The target is the transposase C of IS166 homeodomain protein from Planctomycetia, or possibly one domain of it: MNEGAASEIAELERELNRLQRSIRLAIEAQLRKFAGRSFGSLAENQQVATSIHALLDRHGLRVRCSECGHPAILRVSPRGGLAKGAFVFDHTIEGRRTFHGGRATMPELRLVSKPARKNSSRKAVG

The starting design is a two-helix minibinder of 63 residues: PDFYDFFEEKQYELWYFRERLKKLAKGMSGESREAYYRIAMRRLERLFELLRYLFYLLKIIFP

Structure prediction before any mutation:
């Protein structure tokens, strides 16, 4: 009776979680195909980086910095002497805003979850 | 191979799961099962949105 319904809901929850992970991995695989690319101009490179961040951010994701592993925002900096800008990982490490990368082409992208908010991770009241 | 086939496959998987949720909802009794259905359907709709948005992004980059 109740055990049949609870078991069915638990199975569906596991399947939905599996689908979510599958979609996340598939997005990562598609974005990794951009590695080594540049998109014609500074503005186009910036638009691509902004669009990738917007997609990831609204779904709880960040890119993983290839140099340090911290969650980062992918940006294209107009500085550094590159005509089409430099792809950088923008993150905060130990309270300091830090940039890594700086190459002319799209880095190999790996996805991580956004950092969890500290105040809501254990108990709502306490 | 190409990202069109990838999106068709993932959309079918999500659609199939949605049909299972609808079937479960038709046989449901109890508020907890209906609450799960609403939450699960919302999560599923966000996954459809995510795929659609990614597809749109890829079309802009690779027209």

The site is mostly helical. It runs from the target's Ile9, Leu12 and Leu16, past Ile23 and Ile27, to Phe34 and Phe39, with Leu55, Arg58 and His59 alongside. Every structure and outcome here is computed, with no affinity measured. Swaps are always in the binder, and the partners they touch belong to the target.

We begin with Leu50→Met/Leu58→Tyr, both in the second helix, and the mutant is predicted to strengthen binding. Leu50 lies against the target's Ile23, Ile27, Leu55 and His59; the more flexible methionine keeps Ile27 and His59 and reaches Arg24. At position 58, tyrosine meets Gln30 where leucine met Phe34. We cannot divide the credit, and both swaps go into the running best.

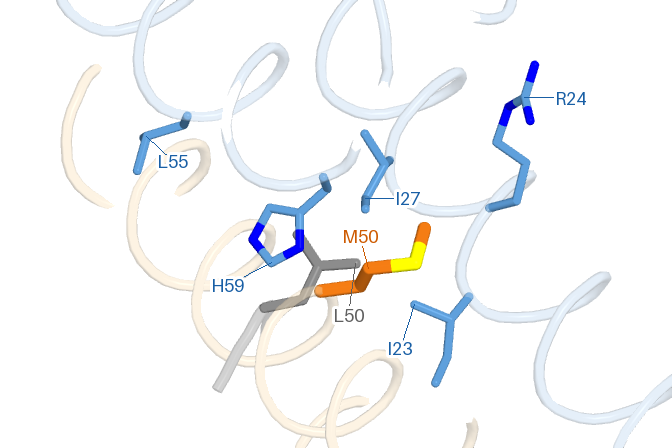
Leu50→Met near the target's Ile23, Arg24, Ile27, Leu55 and His59, with the old side chain gray, the new one orange and target residues blue. In every panel, a dashed line is a polar contact in that particular model; only those that persist from model to model count as bonds in the text.

Arg20→Ala, in the first helix, comes out behind in the prediction. The arginine forms a salt bridge with the target's Glu11 and rests against Leu12. Alanine has neither the charge nor the reach and holds no lasting contact, which probably explains the loss.

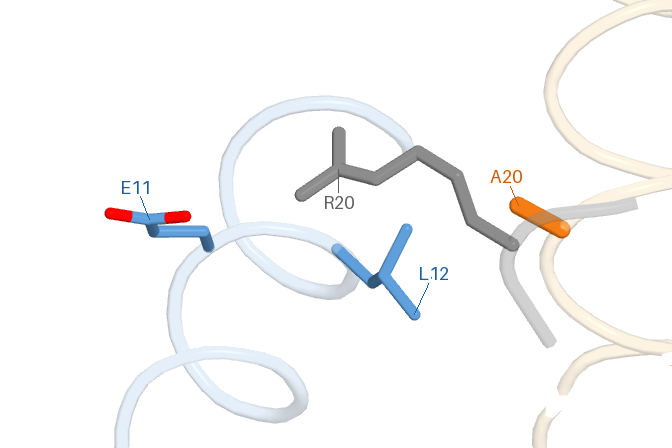
Arg20→Ala beside the target's Glu11 and Leu12.

Ala40→Val, in the second helix, leaves predicted binding about the same. Alanine only grazes the target's Leu16, and valine only grazes Leu16 and Glu13. There seems to be room for the extra carbons but little for them to do, so alanine stays.

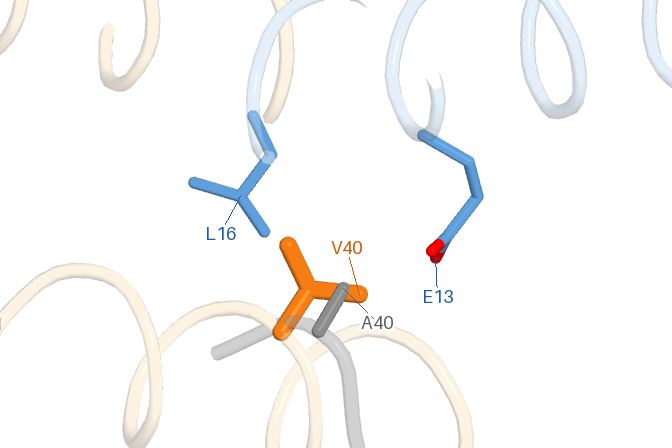
Ala40→Val with the target's Glu13 and Leu16.

With Tyr36→Leu/Leu57→Ile, predicted binding weakens. Leucine at 36 still touches the target's Ile9 but cannot make the tyrosine's hydrogen bond to Glu13, and the binder's Arg43 loses its salt bridge to that same glutamate. At 57, isoleucine keeps Phe34 while trading Gln30 and Leu31 for Ser51, Ile52 and Leu55. Either swap could be responsible.

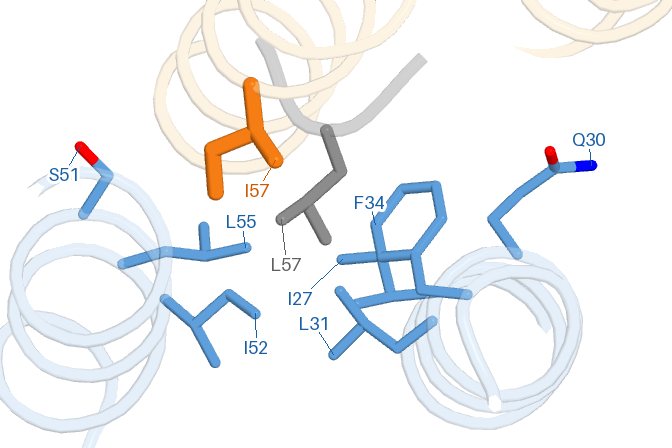
Leu57→Ile among the target's Ile27, Gln30, Leu31, Phe34, Ser51, Ile52 and Leu55.

Next is Arg43→Tyr/Leu54→Ile, which falls far behind in the prediction. Arg43 does several jobs: it pairs with the target's Glu13, leans on Leu16, and hydrogen-bonds to Asn17 and Gln20. Tyrosine retains only Leu16 and Gln20. Meanwhile isoleucine at 54 holds Ile27 and Gln30 but gives up Ala26. The lost polar network is a plausible cause, though the pair does not isolate it.

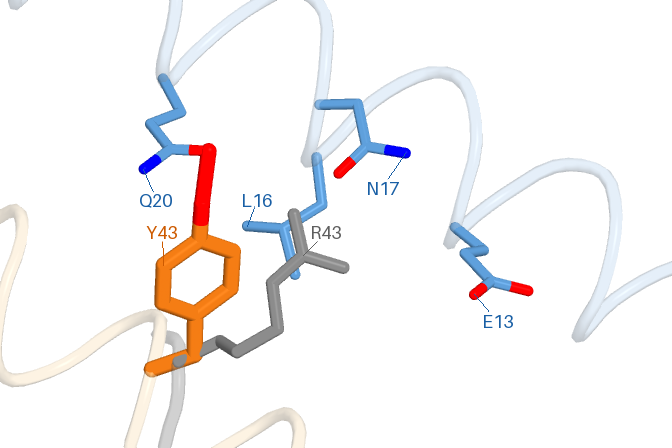
Arg43→Tyr facing the target's Glu13, Leu16, Asn17 and Gln20.

Ile60→Lys, near the binder's C-terminus, is predicted to weaken binding. Isoleucine sits against the target's Phe34, Phe39 and Val48, a hydrophobic patch. Lysine leaves all three and just brushes Gln47, presumably because its charged tip is better off in water.

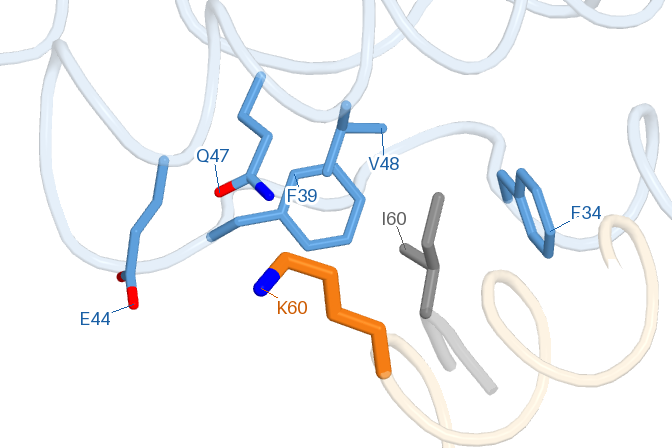
Ile60→Lys with the target's Phe34, Phe39, Glu44, Gln47 and Val48.

Tyr53→Asp, in the second helix, comes out ahead in the prediction. The tyrosine lies against the target's Ile27, Leu55 and Leu56. Aspartate keeps only Leu55 of these, but adds a salt bridge to Arg58 and a hydrogen bond to His59. A short acid appears to suit this basic edge of the site better than a large ring does. Asp53 joins Met50 and Tyr58 in the running best.

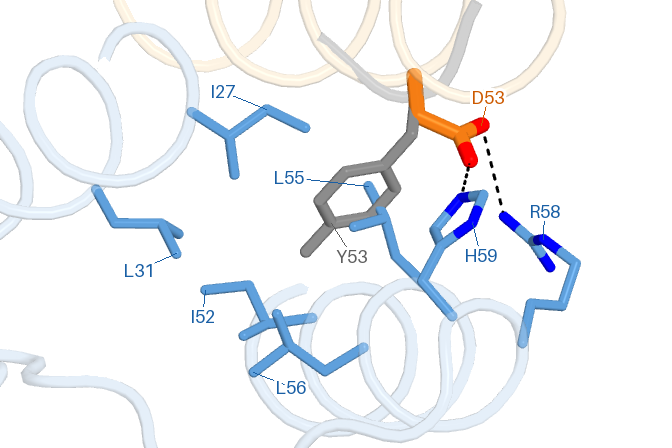
Tyr53→Asp amid the target's Ile27, Leu31, Ile52, Leu55, Leu56, Arg58 and His59.

One turn along, Leu57→Phe is predicted to weaken binding greatly. The ring keeps leucine's partners, the target's Leu31, Phe34 and Leu55, and adds Ser51 and Ile52. Far away, however, the binder's Glu13 loses hold of the target's Arg18 and Leu19. One reading is that the ring fits only by displacing the binder, so touching more residues need not mean fitting better.

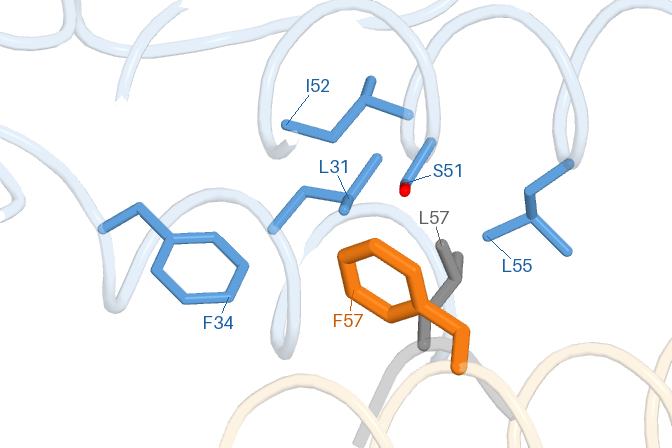
Leu57→Phe, with the old binder laid onto the new pose, near the target's Leu31, Phe34, Ser51, Ile52 and Leu55.

For Ile60→Phe, the prediction puts the mutant far behind. Isoleucine nestles against the target's Phe34 and Phe39, whereas the ring ends up by Gln47 and Ser51, and the binder's Tyr56 loses its hydrogen bond to Ser51. Both lysine and phenylalanine leave the patch, which suggests that this position needs a compact shape as well as a nonpolar one.

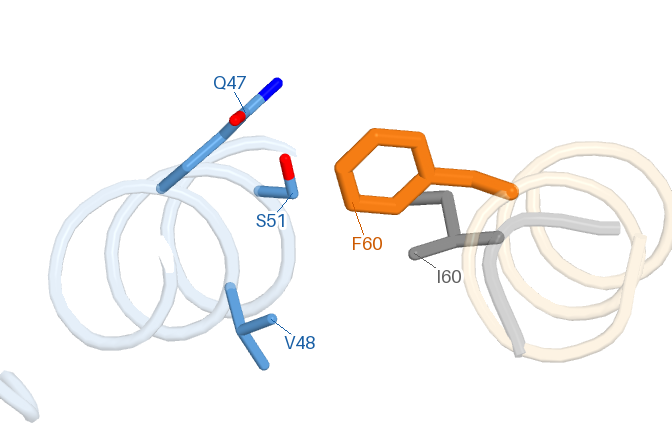
Ile60→Phe, with the old binder laid onto the new pose, beside the target's Gln47, Val48 and Ser51.

Leu54→Phe comes out behind in the prediction. Leucine covers the target's Ala26, Ile27 and Gln30; phenylalanine lets go of Ala26 and extends to Leu31 and Leu55. The binder's Glu13 again parts from the target's Arg18 and Leu19. Like isoleucine earlier, the ring misses Ala26, so leucine's particular shape may be what seats the helix here.

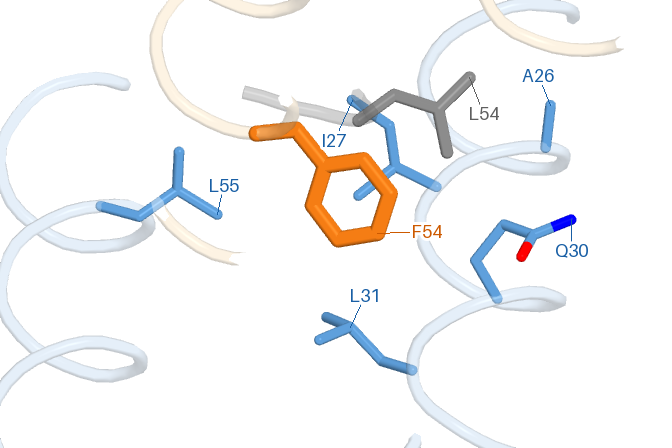
Leu54→Phe against the target's Ala26, Ile27, Gln30, Leu31 and Leu55.

Tyr36→Phe makes no real difference to predicted binding. Removing the hydroxyl costs the hydrogen bond to the target's Glu13, and the binder's Arg43 also loses its salt bridge there. The ring still lies on Ile9 and Glu13 and now meets Leu12. Those polar bonds therefore seem dispensable, at least while an aromatic ring remains. We keep tyrosine.

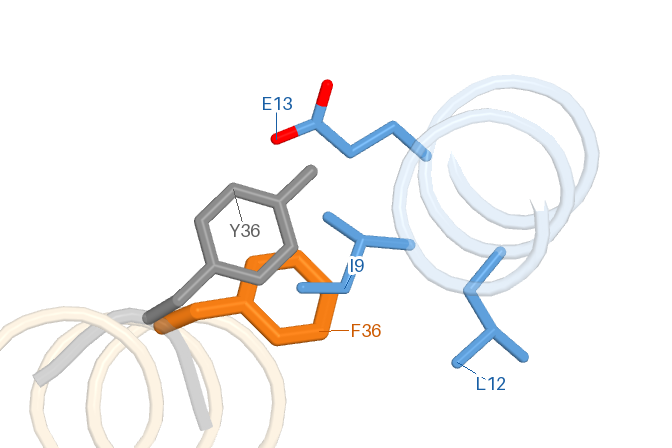
Tyr36→Phe next to the target's Ile9, Leu12 and Glu13.

The pair Leu54→Phe/Ile61→Phe is predicted to weaken binding. Phe54 again exchanges the target's Ala26 for Leu31 and Leu55. At 61, the ring keeps Phe39 but moves from Phe34 and Arg37 to Gln47, Val48 and Ser51. Since Phe54 alone already trails, we can say little about Phe61 except that it brings no rescue.

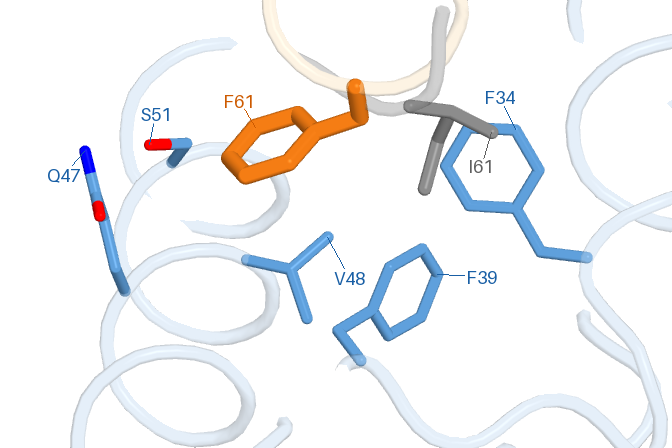
Ile61→Phe, with the old binder laid onto the new pose, among the target's Phe34, Phe39, Gln47, Val48 and Ser51.

Leu24→Ile/Ile60→Lys lands far behind in the prediction. In the first helix, isoleucine settles against the target's Glu8 and Leu12, which leucine hardly reaches. Lys60 abandons Phe34 and Phe39 for Gln47 and a hydrogen bond to Ser51. Its earlier showing makes lysine the likelier cause, although the contacts do not explain why the drop is larger this time.

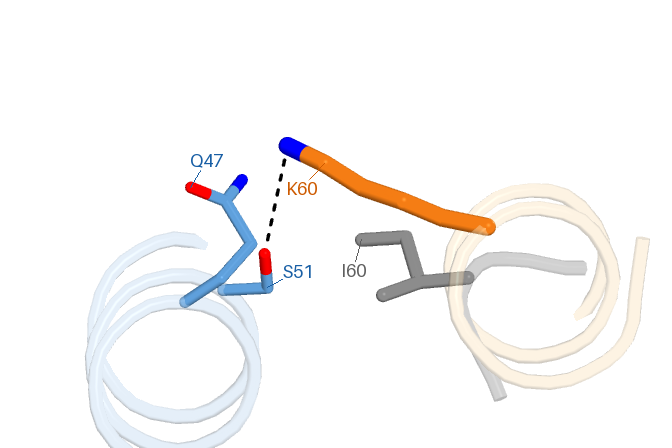
Ile60→Lys, with the old binder laid onto the new pose, by the target's Gln47 and Ser51.

With Arg46→Ala, the prediction is essentially unchanged. In the running best, this second-helix arginine only skims the target's His59, and alanine does the same. Unlike Arg20, it has no salt bridge to the target to lose, which may be why it can be trimmed. The swap is not carried forward.

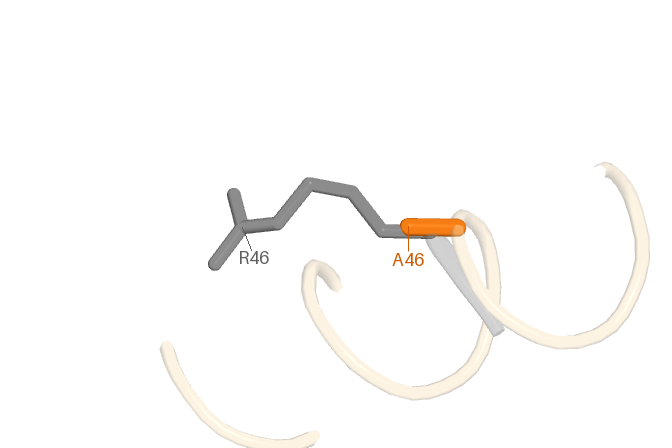
Arg46→Ala, with no target residue close enough to be drawn.

Ile61→Val weakens predicted binding. Valine, one carbon smaller, stays on the target's Phe34 and Phe39 but trades Arg37 for Val48, and the binder's Tyr56 comes away from Ser51. Isoleucine's extra reach probably helps hold this end of the helix in place.

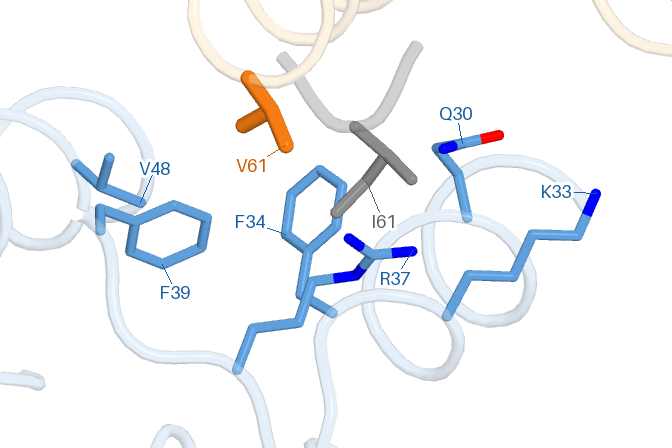
Ile61→Val near the target's Gln30, Lys33, Phe34, Arg37, Phe39 and Val48.

In the binder's first helix, Glu13→Asp comes out level in the prediction. The glutamate touches the target's Leu19 and pairs with Arg18, but also sits near the like-charged Glu15. The shorter aspartate keeps only Leu19. An attraction and a repulsion disappear together and may roughly cancel, so glutamate remains.

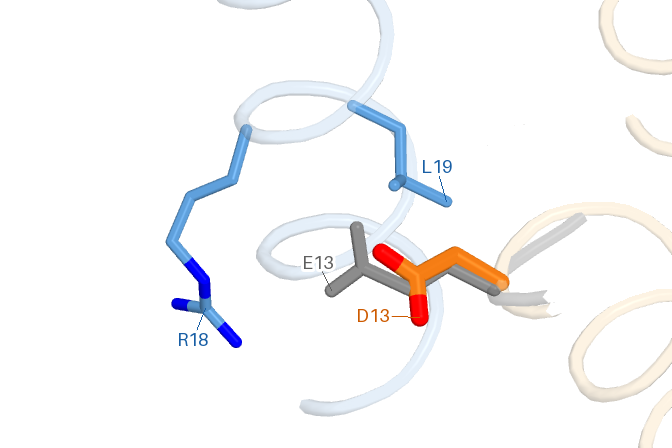
Glu13→Asp in the binder, beside the target's Arg18 and Leu19.

Asp53→Glu is predicted to weaken binding by a large margin. Glutamate still touches the target's Leu55, pairs with Arg58 and hydrogen-bonds to His59, so the local contacts do not account for the result. Farther off, the binder's Glu13 loses the target's Arg18, and its Tyr36 loses the hydrogen bond to the target's Glu13. Perhaps the longer side chain keeps its partners only by shifting the binder.

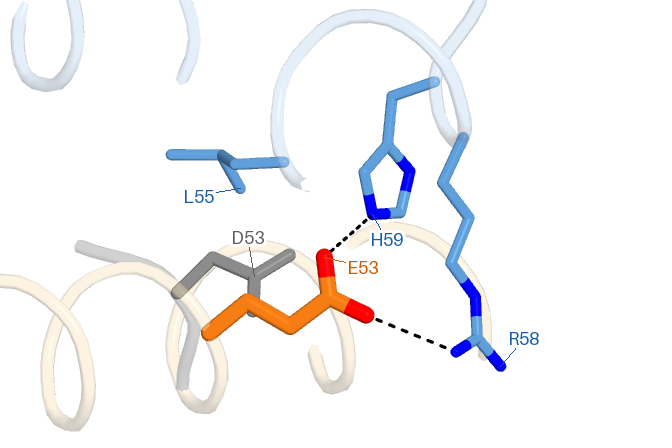
Asp53→Glu facing the target's Leu55, Arg58 and His59.

Combining Tyr36→Phe/Leu54→Phe puts the mutant behind in the prediction. Each ring repeats its earlier behavior: Phe36 gains the target's Leu12 and forfeits the hydrogen bond to Glu13, while Phe54 leaves Ala26 for Leu31 and Leu55. The single swaps point to position 54 as the source of the loss.

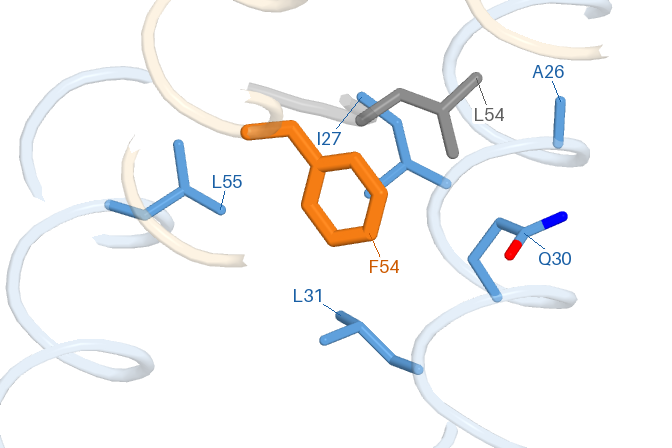
Leu54→Phe with the target's Ala26, Ile27, Gln30, Leu31 and Leu55 around it.

Leu24→Ile on its own leaves predicted binding much as it is. Isoleucine rests on the target's Glu8 and Leu12, where leucine makes only glancing contact, yet this brings no gain and leucine stays. That supports Lys60 as the main liability when the two swaps come together.

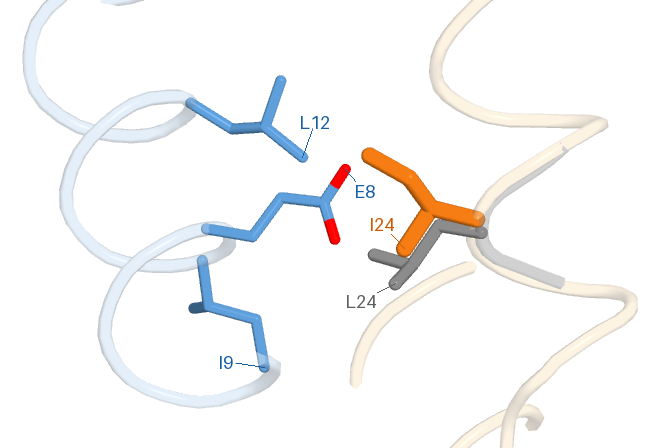
Leu24→Ile alongside the target's Glu8, Ile9 and Leu12.

The best design overall carries Leu50→Met/Tyr53→Asp/Leu58→Tyr. It comes out far ahead of the start in the prediction, and its interface is modelled with confidence.

Its sequence is: PDFYDFFEEKQYELWYFRERLKKLAKGMSGESREAYYRIAMRRLERLFEMLRDLFYLYKIIFP

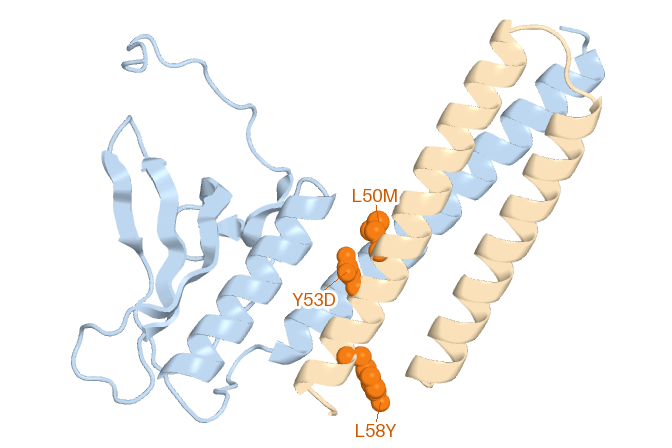
The whole final complex, with the target pale blue, the binder pale orange and the side chains that differ from the start as orange spheres.

So what does this target want? The predictions favor medium-sized aliphatic side chains along the end of the binder's second helix: Leu54 over the target's Ala26 and Ile27, Leu57 against Leu31, Phe34 and Leu55, and Ile60 and Ile61 on Phe34 and Phe39. They argue against phenylalanine at 54, 57 or 60, lysine at 60, and valine at 61. Met50 and Tyr58 are favored as a pair.

Among the charged positions, the predictions favor aspartate at 53, facing the target's Arg58 and His59, over both tyrosine and the longer glutamate. They also favor keeping Arg20 opposite the target's Glu11, and probably Arg43 by Glu13, Asn17 and Gln20, although Arg43 changes only within a pair. Either tyrosine or phenylalanine serves at 36, and binder positions 13, 24, 40 and 46 tolerate the swaps tried. Above all, the predictions favor matching each side chain's length and shape to its spot, and adding bulk merely to touch more of the target is the thing to avoid.